Q: What is the target, and what is its binding site like?

A: It is a Prevotella protein annotated as a large polyvalent protein associated domain-containing protein, possibly just one domain of it. The site combines helices and loops. All structures and binding outcomes here are computed predictions, with nothing measured experimentally.

Q: Here is the target sequence: MMETLGVQPLRKGQRITENRLTENLRAYLSACFPEATFDVRCTYTAFGRDIVWSGSPDRLDVSEAVAVMQGDAWECRSAEDGQTYTSMIDNDFTRKYGKLGVCRFFDEG

And here is the starting binder, a nanobody: EVQLVESGGGLVQAGESLRLSCAASGSIANLVIIGWYRQPPGKQREGVAAIVLEEFLFYAESVKGRFAISKANAKNTVYLQMNSLRPEDTAVYYCKVFSRGSVYWGQGTQVTVSS

A model of the two together, with the target as the first chain:
Amino acid sequence: MMETLGVQPLRKGQRITENRLTENLRAYLSACFPEATFDVRCTYTAFGRDIVWSGSPDRLDVSEAVAVMQGDAWECRSAEDGQTYTSMIDNDFTRKYGKLGVCRFFDEG
Amino acid sequence: EVQLVESGGGLVQAGESLRLSCAASGSIANLVIIGWYRQPPGKQREGVAAIVLEEFLFYAESVKGRFAISKANAKNTVYLQMNSLRPEDTAVYYCKVFSRGSVYWGQGTQVTVSS
Repeated sequence: MMETLGVQPLRKGQRITENRLTENLRAYLSACFPEATFDVRCTYTAFGRDIVWSGSPDRLDVSEAVAVMQGDAWECRSAEDGQTYTSMIDNDFTRKYGKLGVCRFFDEG
Repeated sequence: EVQLVESGGGLVQAGESLRLSCAASGSIANLVIIGWYRQPPGKQREGVAAIVLEEFLFYAESVKGRFAISKANAKNTVYLQMNSLRPEDTAVYYCKVFSRGSVYWGQGTQVTVSS
């Protein structure tokens, strides 16, 4: 499904760039929530992103989907402060498409 | 619109197994995320297992090696096999799907594990 959106997986030994990670995150979010439009902004932290949209979907749903791109610790669920945190351990998805840092979620609807 | 109905919950003793089913009213092929969540008594709902992009399996650390998610597209059903159950697995278990522009939840099924 990511490849249908034109996203190529990382090759062995290839490191993700900030720009490619943003592109991959946007493609992933559009697959998860095809009727929503997301503004994805880099932050001052390495691979961190602010994710902004309006209305539907709910912030919890967005944060749970994004956690897939934050590594193997799926128990790193939405925090009380509206952030999600990266795991040090990759999962199969992050090995292919890169791993996010700290993310913040802004439902401005 | 997709309706989801969970089944297979119940009361079991620690160490026993249960298999949860989530029957969908529509196709579950090519969904981006389909998964199981649980809400333990007095706690926030937490993710248990998911299938992402038909390819990637995810598990909460507390269930790795004991639980297995699978699906049968021909039956429009997703499963959670729960082995070596522990009292801390006691929760209401929900299935959730992302289906083409919408998120759907089931009503939940109670799992109670006694010591």

Where do they meet?

A: Numbering runs sequentially along each chain, without an antibody scheme. The binder's CDR1 loop lies by target Ala31, Cys32 and Ala65. CDR2 covers a largely hydrophobic patch including target Met2, Tyr28, Val68 and Phe93. CDR3 reaches target Phe33, Asp61 and Glu64, and framework Tyr37 touches target Glu64 and Trp74.

Q: The first round mutates binder Val32 to Pro. What happens?

A: This CDR1 valine rests against target Ala31 and Cys32. The variant outperforms the start in silico and becomes the reference, the best design so far, on which new mutations are made. Proline touches Cys32 and adds no contact, so the benefit may come from its ring restraining the loop.

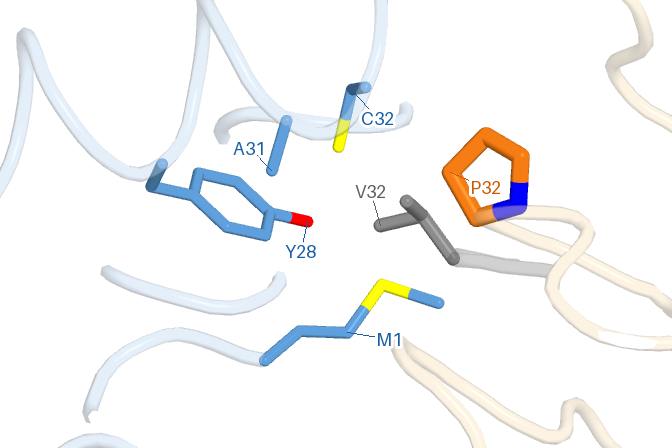
Binder Val32 to Pro, with the old side chain gray, the new one orange, and target Met1, Tyr28, Ala31 and Cys32 blue. Each close-up shows one of several predicted models, with close polar atoms joined by dashes; the text counts only contacts that most of the models share.

Q: What about binder Ile33 to Arg, next door?

A: Ile33 sits against target Cys32 and Ala65. In silico, the mutant outperforms the reference by a wide margin, so Arg33 is carried forward with Pro32. Arginine lies along target Glu64, forms a salt bridge with it and hydrogen bonds to the backbone of target Ala73. Its length and charged tip probably let it reach polar partners that isoleucine cannot use. Elsewhere, target Asp72 loses both a like-charge approach from binder Glu61 and a salt bridge with binder Lys64.

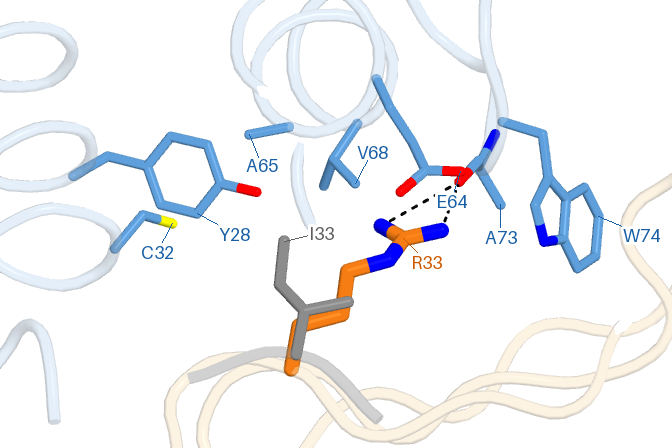
Binder Ile33 to Arg among target residues including Glu64, Ala65, Ala73 and Trp74.

Q: And binder Leu31 to Ser?

A: Leu31, in CDR1, only grazes target Met1. The predicted result is level with the reference, which stays. Serine grazes Met1 too, suggesting that leucine's bulk contributes little here.

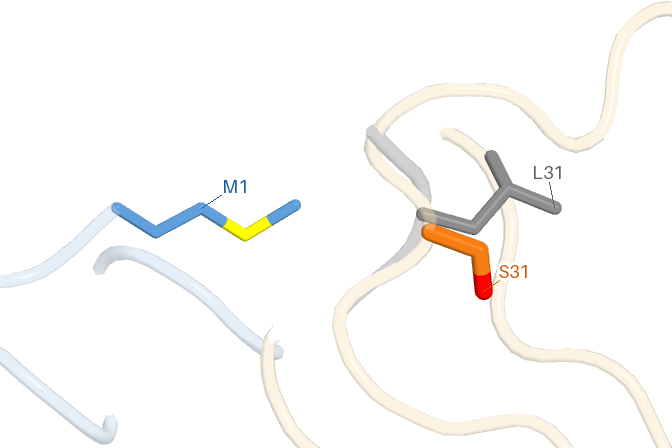
Binder Leu31 to Ser beside target Met1.

Q: How does binder Arg33 to Leu fare?

A: Arg33 holds target Glu64 and the Ala73 backbone. The replacement heavily underperforms in silico and is dropped. Leucine merely brushes target Tyr28 and Ala65, while binder Leu53 loses target Phe93 and binder Phe58 loses target Ala73. Like isoleucine, it cannot make arginine's polar bonds, which likely explains the loss.

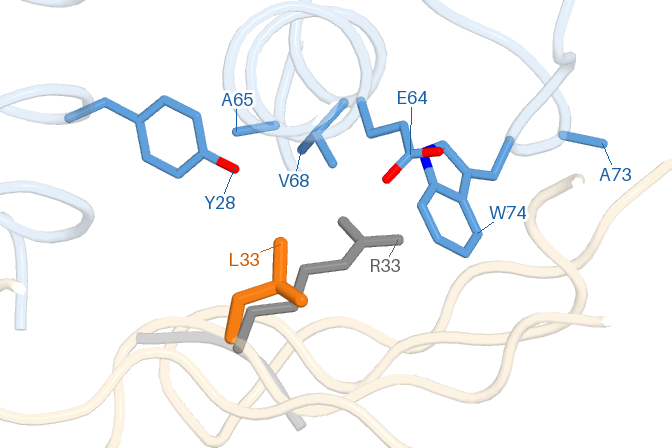
Binder Arg33 to Leu, with target Tyr28, Glu64, Ala65 and Ala73.

Q: What if binder Pro32 goes to Met, Leu53 to Asn and Lys96 to Thr?

A: Pro32 now touches target Ala31 and Cys32. Leu53, in CDR2, nestles against target Met1, Met2, Tyr28 and Phe93, and binder Lys96, in CDR3, forms salt bridges with target Asp61 and Glu64. Together the mutations underperform badly in silico. No reliable binding pose emerges. Losing hydrophobic contact, charge or loop rigidity could each matter, but their effects cannot be separated.

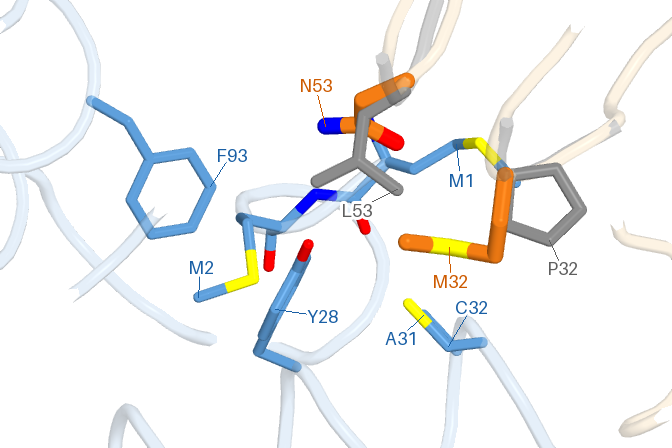
Binder Leu53 to Asn and Pro32 to Met, laid onto the reference pose near target Met1, Tyr28, Cys32 and Phe93.

Q: What does binder Tyr59 to Pro do?

A: Tyr59, in CDR2, has only glancing contact with target Trp74. This variant underperforms the reference in silico by a large margin. Proline makes no stable target contact, binder Leu53 loses target Met1, and binder Val52 gains target Phe93. Proline lacks a backbone NH and may distort the strand supporting CDR2.

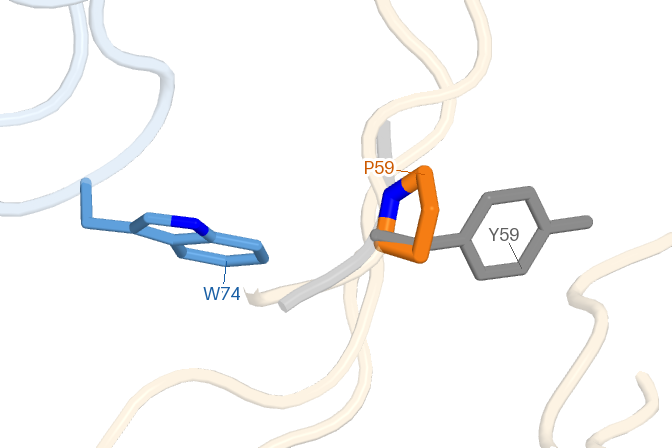
Binder Tyr59 to Pro beside target Trp74.

Q: And a round with binder Leu31 to Glu?

A: The leucine just skims target Met1. In silico the variant ties with the reference and is not kept. Glutamate finds no lasting partner, though binder Val52 picks up target Phe93. As with serine, the position seems too peripheral to matter much.

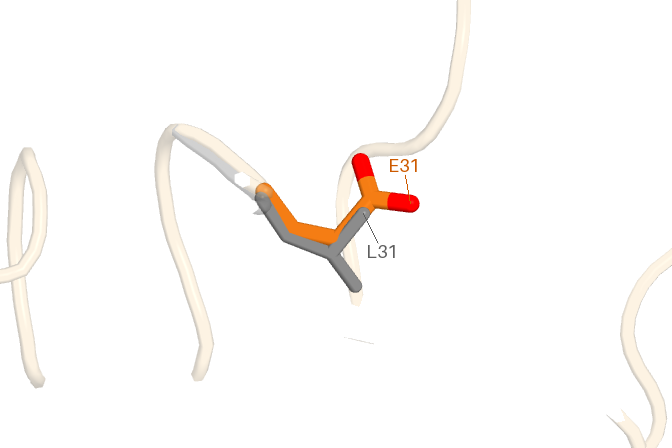
Binder Leu31 to Glu, with no target residue close enough to be drawn.

Q: What comes of binder Pro32 to Ile?

A: Proline lies against target Ala31 and Cys32. Isoleucine greatly underperforms it in silico. It touches the same residues, so the contacts do not explain the result. Since valine also trails proline, this spot may prefer a compact, constrained residue to a branched one.

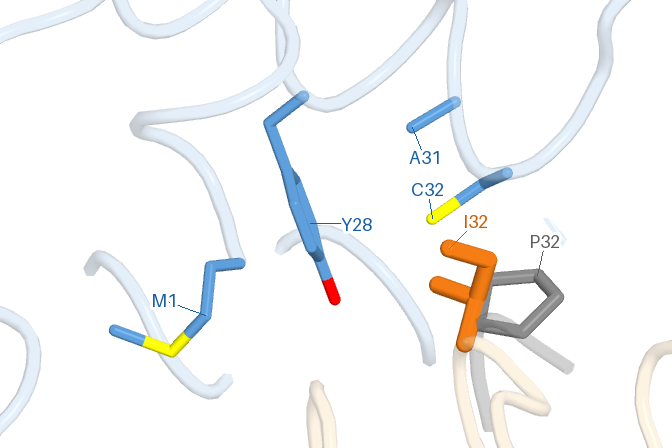
Binder Pro32 to Ile near target Met1, Tyr28, Ala31 and Cys32.

Q: How about binder Leu53 to Ile, Glu55 to Tyr and Lys96 to Asn?

A: Leu53 occupies the patch around target Met2 and Phe93. Binder Glu55 pairs with the target's Lys96, while the binder's own Lys96 pairs with target Asp61 and Glu64. The combination underperforms severely in silico, and its placement is uncertain. Removing salt bridges from both CDR2 and CDR3 is a plausible cause, though the reshaped residue 53 may contribute.

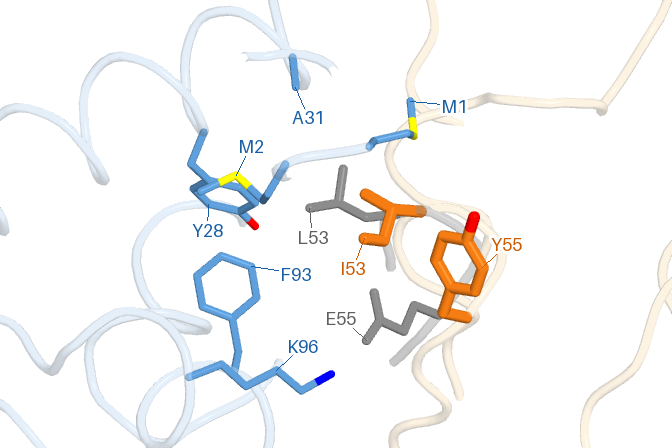
Binder Leu53 to Ile and Glu55 to Tyr, laid onto the reference pose by target Met2, Tyr28, Phe93 and Lys96.

Q: What happens with binder Gly101 to Leu?

A: This CDR3 glycine lightly touches target Cys32, Phe33, Pro34 and Ser56. Predicted performance is essentially unchanged, so glycine stays. Leucine leans on target Glu35, and binder Arg100 gains contact with target Pro34 and a salt bridge to Glu35. These additions may be too exposed to water to bring a net benefit.

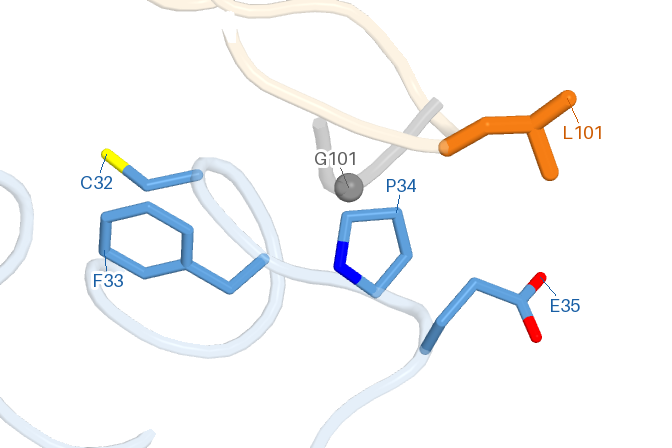
Binder Gly101 to Leu alongside target Cys32, Phe33, Pro34 and Glu35.

Q: And binder Leu53 to Gly, Phe56 to Tyr and Tyr59 to Phe, all in CDR2?

A: Leu53 and Phe56 share target Phe93, with Phe56 also against target Asp92, Lys96 and Tyr97. Tyr59 grazes target Trp74. In silico this design falls far short, underperforming the reference with no dependable pose. Glycine removes a hydrophobic side chain and Tyr56 adds a hydroxyl that may fit poorly, but neither is isolated.

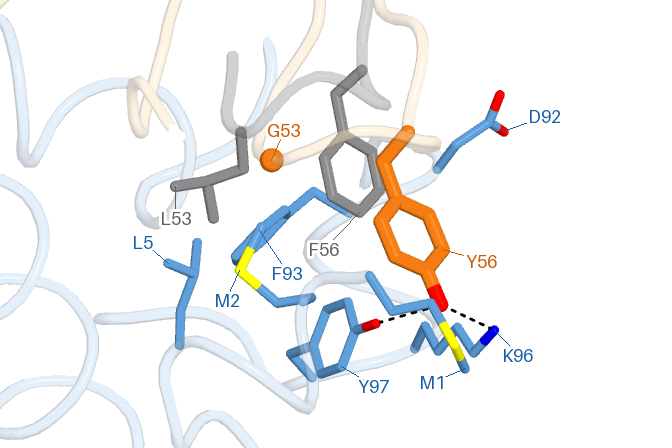
Binder Phe56 to Tyr and Leu53 to Gly, with target Met1, Met2, Asp92, Phe93 and Tyr97.

Q: What of binder Asn30 to Tyr, Lys96 to Val and Phe98 to Ile?

A: Asn30 brushes target Met1, Lys96 pairs with target Asp61 and Glu64, and Phe98 rests on target Cys32 and Phe33. The variant strongly underperforms in silico and cannot be placed with confidence. CDR3 loses both a positive charge and an aromatic ring, either of which could be responsible, as could the bulkier residue 30.

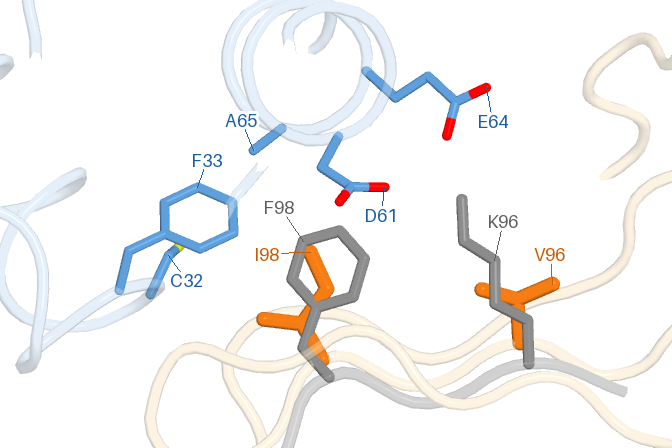
Binder Phe98 to Ile and Lys96 to Val near target Cys32, Phe33, Asp61 and Glu64.

Q: How does binder Gly101 to Arg compare?

A: Glycine sits at the fringe, near target Phe33 and Pro34. The mutant is on a par with the reference in silico and is not adopted. Arginine contacts target Glu35 without a salt bridge, and binder Arg100 gains target Pro34. The position apparently has room for a large side chain without rewarding one.

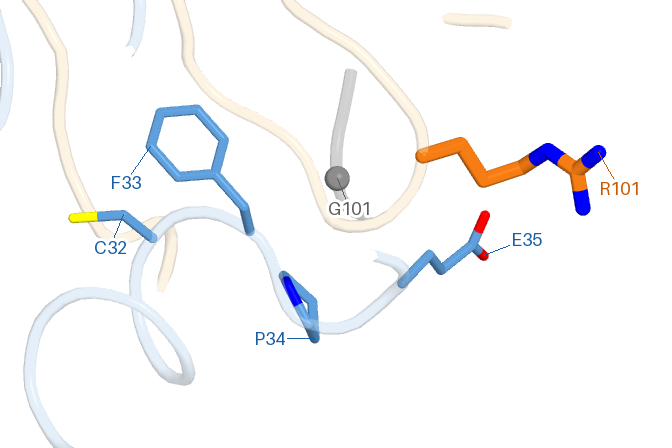
Binder Gly101 to Arg by target Cys32, Phe33, Pro34 and Glu35.

Q: And binder Tyr59 to Met?

A: Tyrosine skims target Trp74. The prediction shows little difference, and the reference stands. Methionine keeps that light touch, while binder Val52 gains target Phe93. The aromatic ring looks dispensable, which supports a backbone explanation for proline's effect.

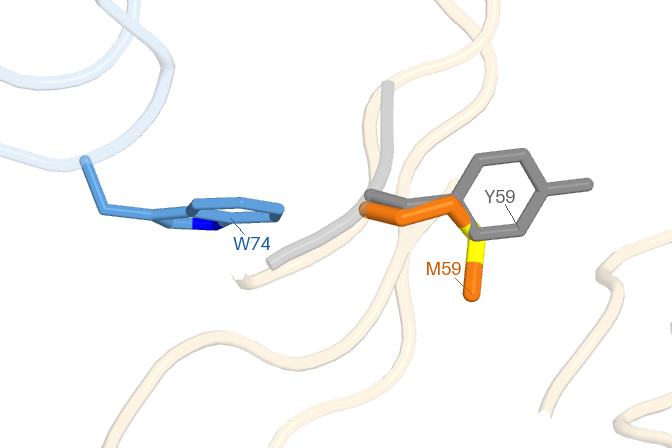
Binder Tyr59 to Met next to target Trp74.

Q: What follows from binder Arg33 to Glu, Ala50 to Val and Phe56 to Tyr?

A: Arg33 bonds to target Glu64 and Ala73, Ala50 in CDR2 lightly meets target Trp74, and Phe56 lies against the target helix bearing Phe93. This set underperforms by a long way in silico, leaving no trustworthy pose. Glutamate at 33 would be expected to repel target Glu64, although the other mutations may add to the damage.

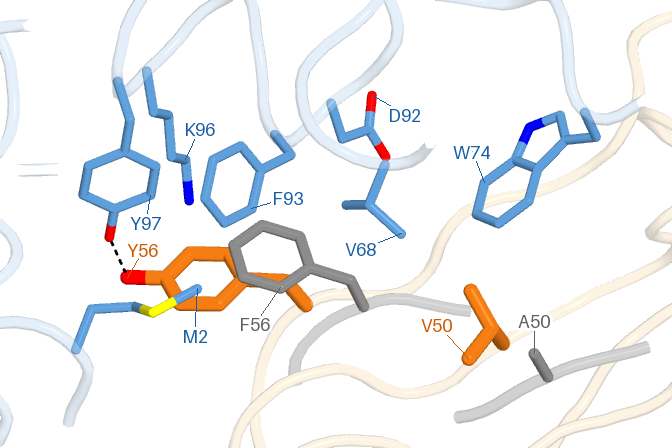
Binder Phe56 to Tyr and Ala50 to Val, with target Val68, Trp74, Phe93 and Tyr97.

Q: What about binder Tyr59 to Ile?

A: Again, the tyrosine only just reaches target Trp74. Isoleucine roughly matches it in silico, so Tyr59 remains. The faint Trp74 contact persists and binder Val52 gains target Phe93. That gain accompanies both neutral and harmful mutations, so it seems to decide little.

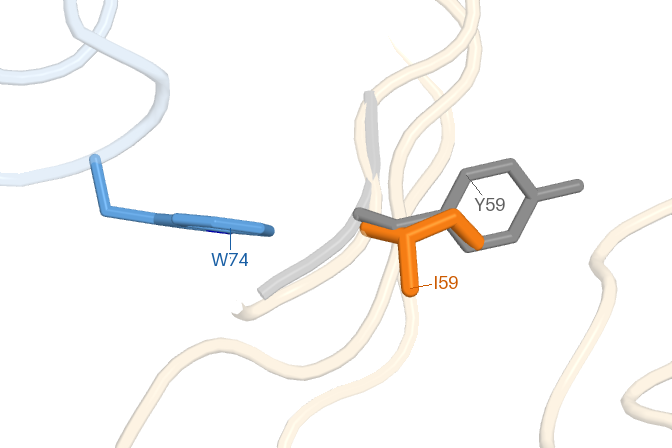
Binder Tyr59 to Ile next to target Trp74.

Q: How do binder Arg33 to Lys, Leu53 to Phe and Tyr59 to Phe do together?

A: Arg33 engages target Glu64 and Ala73, Leu53 touches target Met1, Met2, Tyr28 and Phe93, and Tyr59 brushes target Trp74. In silico, the variant underperforms sharply. Lysine rests on Trp74 without arginine's bonds. Phe53 gains target Leu5 and Ala31 but loses Phe93, and binder Pro32 loses Ala31. Phe59 makes a backbone hydrogen bond with Trp74. Positive charge alone may be insufficient at 33, or the larger residue 53 may displace its neighbours.

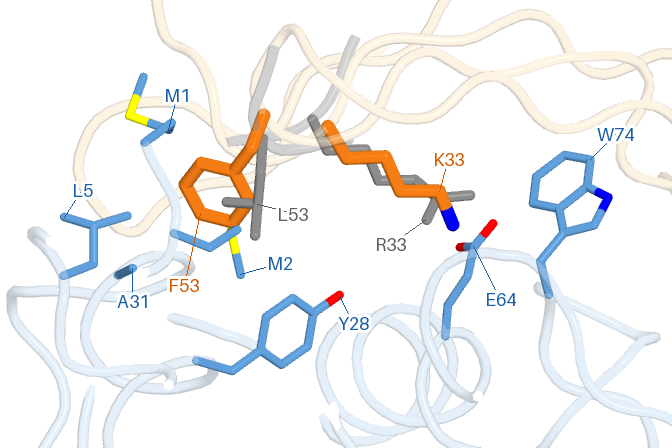
Binder Leu53 to Phe and Arg33 to Lys among target Leu5, Tyr28, Ala31, Glu64 and Trp74.

Q: And binder Phe56 to Tyr, Tyr59 to Arg and Arg100 to His?

A: Phe56 contacts target Asp92, Phe93, Lys96 and Tyr97. Tyr59 grazes target Trp74, as Arg100 does target Pro34 and Glu35. The design underperforms drastically in silico, with its pose unresolved. Every variant carrying Tyr56 has fared this way, casting suspicion on the hydroxyl, but always alongside other mutations.

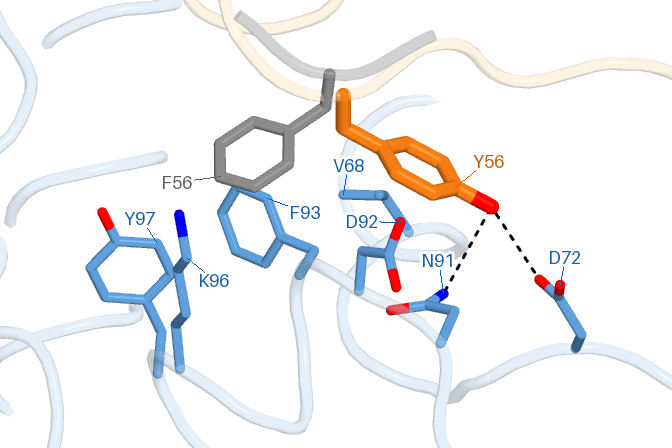
Binder Phe56 to Tyr near target Asp92, Phe93, Lys96 and Tyr97.

Q: What about binder Asn30 to Asp, Ile34 to Val and Phe98 to Tyr?

A: In CDR1, Asn30 skims target Met1 and Ile34 has no consistent target contact. Phe98 lies on target Cys32 and Phe33. This variant outperforms the reference in silico, and all three mutations are kept. Tyr98 preserves the ring's contacts and adds a hydrogen bond to target Glu64, while Asp30 and Val34 gain no contacts. That bond is a plausible explanation, but no round tests it alone.

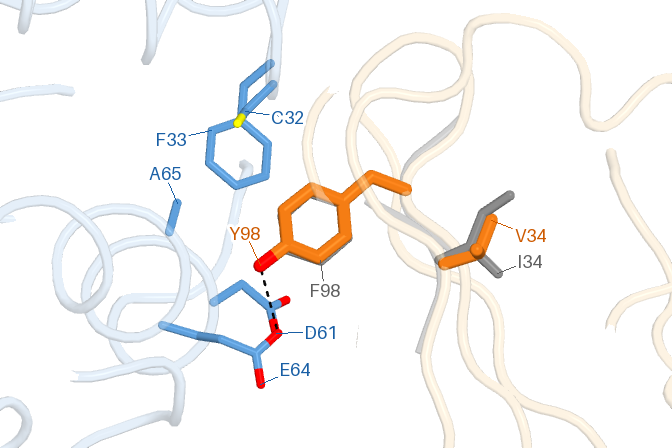
Binder Phe98 to Tyr and Ile34 to Val, with target Cys32, Phe33, Asp61 and Glu64.

Q: Which design is best overall?

A: That one, carrying Asp30, Pro32, Arg33, Val34 and Tyr98. It far outperforms the start in silico, and its interface is predicted with confidence. Its sequence is: EVQLVESGGGLVQAGESLRLSCAASGSIADLPRVGWYRQPPGKQREGVAAIVLEEFLFYAESVKGRFAISKANAKNTVYLQMNSLRPEDTAVYYCKVYSRGSVYWGQGTQVTVSS

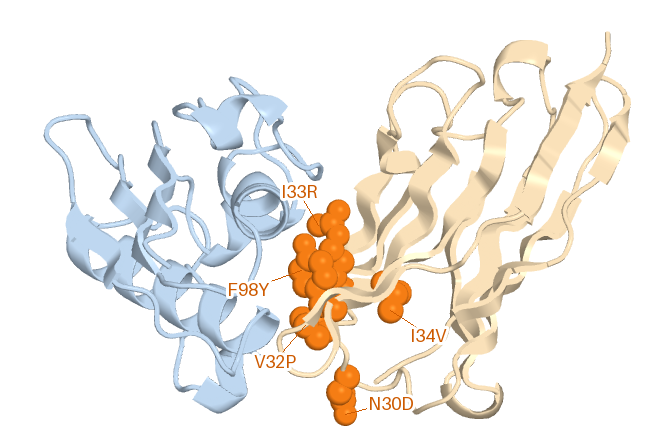
The whole final complex, with the target pale blue, the binder pale orange and side chains that differ from the start as orange spheres.

Q: So what does this target want from a binder?

A: The predictions favor surrounding target Glu64 with polar partners. Binder Arg33 has the clearest support, reaching both that acid and the target's Ala73 backbone. Binder Tyr37, Lys96 and Tyr98 also bond to Glu64, with the Tyr98 ring covering target Cys32 and Phe33. Beside target Ala31 and Cys32, compact Pro32 is preferred.

The favored CDR2 is largely hydrophobic: Leu53 and Phe56 flank target Phe93, and Phe58 covers target Val68, while Glu55 pairs with target Lys96. Evidence for these, and for binder positions 37, 96 and 98, comes only from modelled contacts or combined mutations.

The predictions argue against aliphatic residues at binder position 33, isoleucine at 32 and proline at 59, and suggest caution in replacing binder Leu53, Phe56 or Lys96. Binder positions 31 and 101 tolerate the substitutions tried, as 59 does methionine or isoleucine, but with no predicted gain in binding.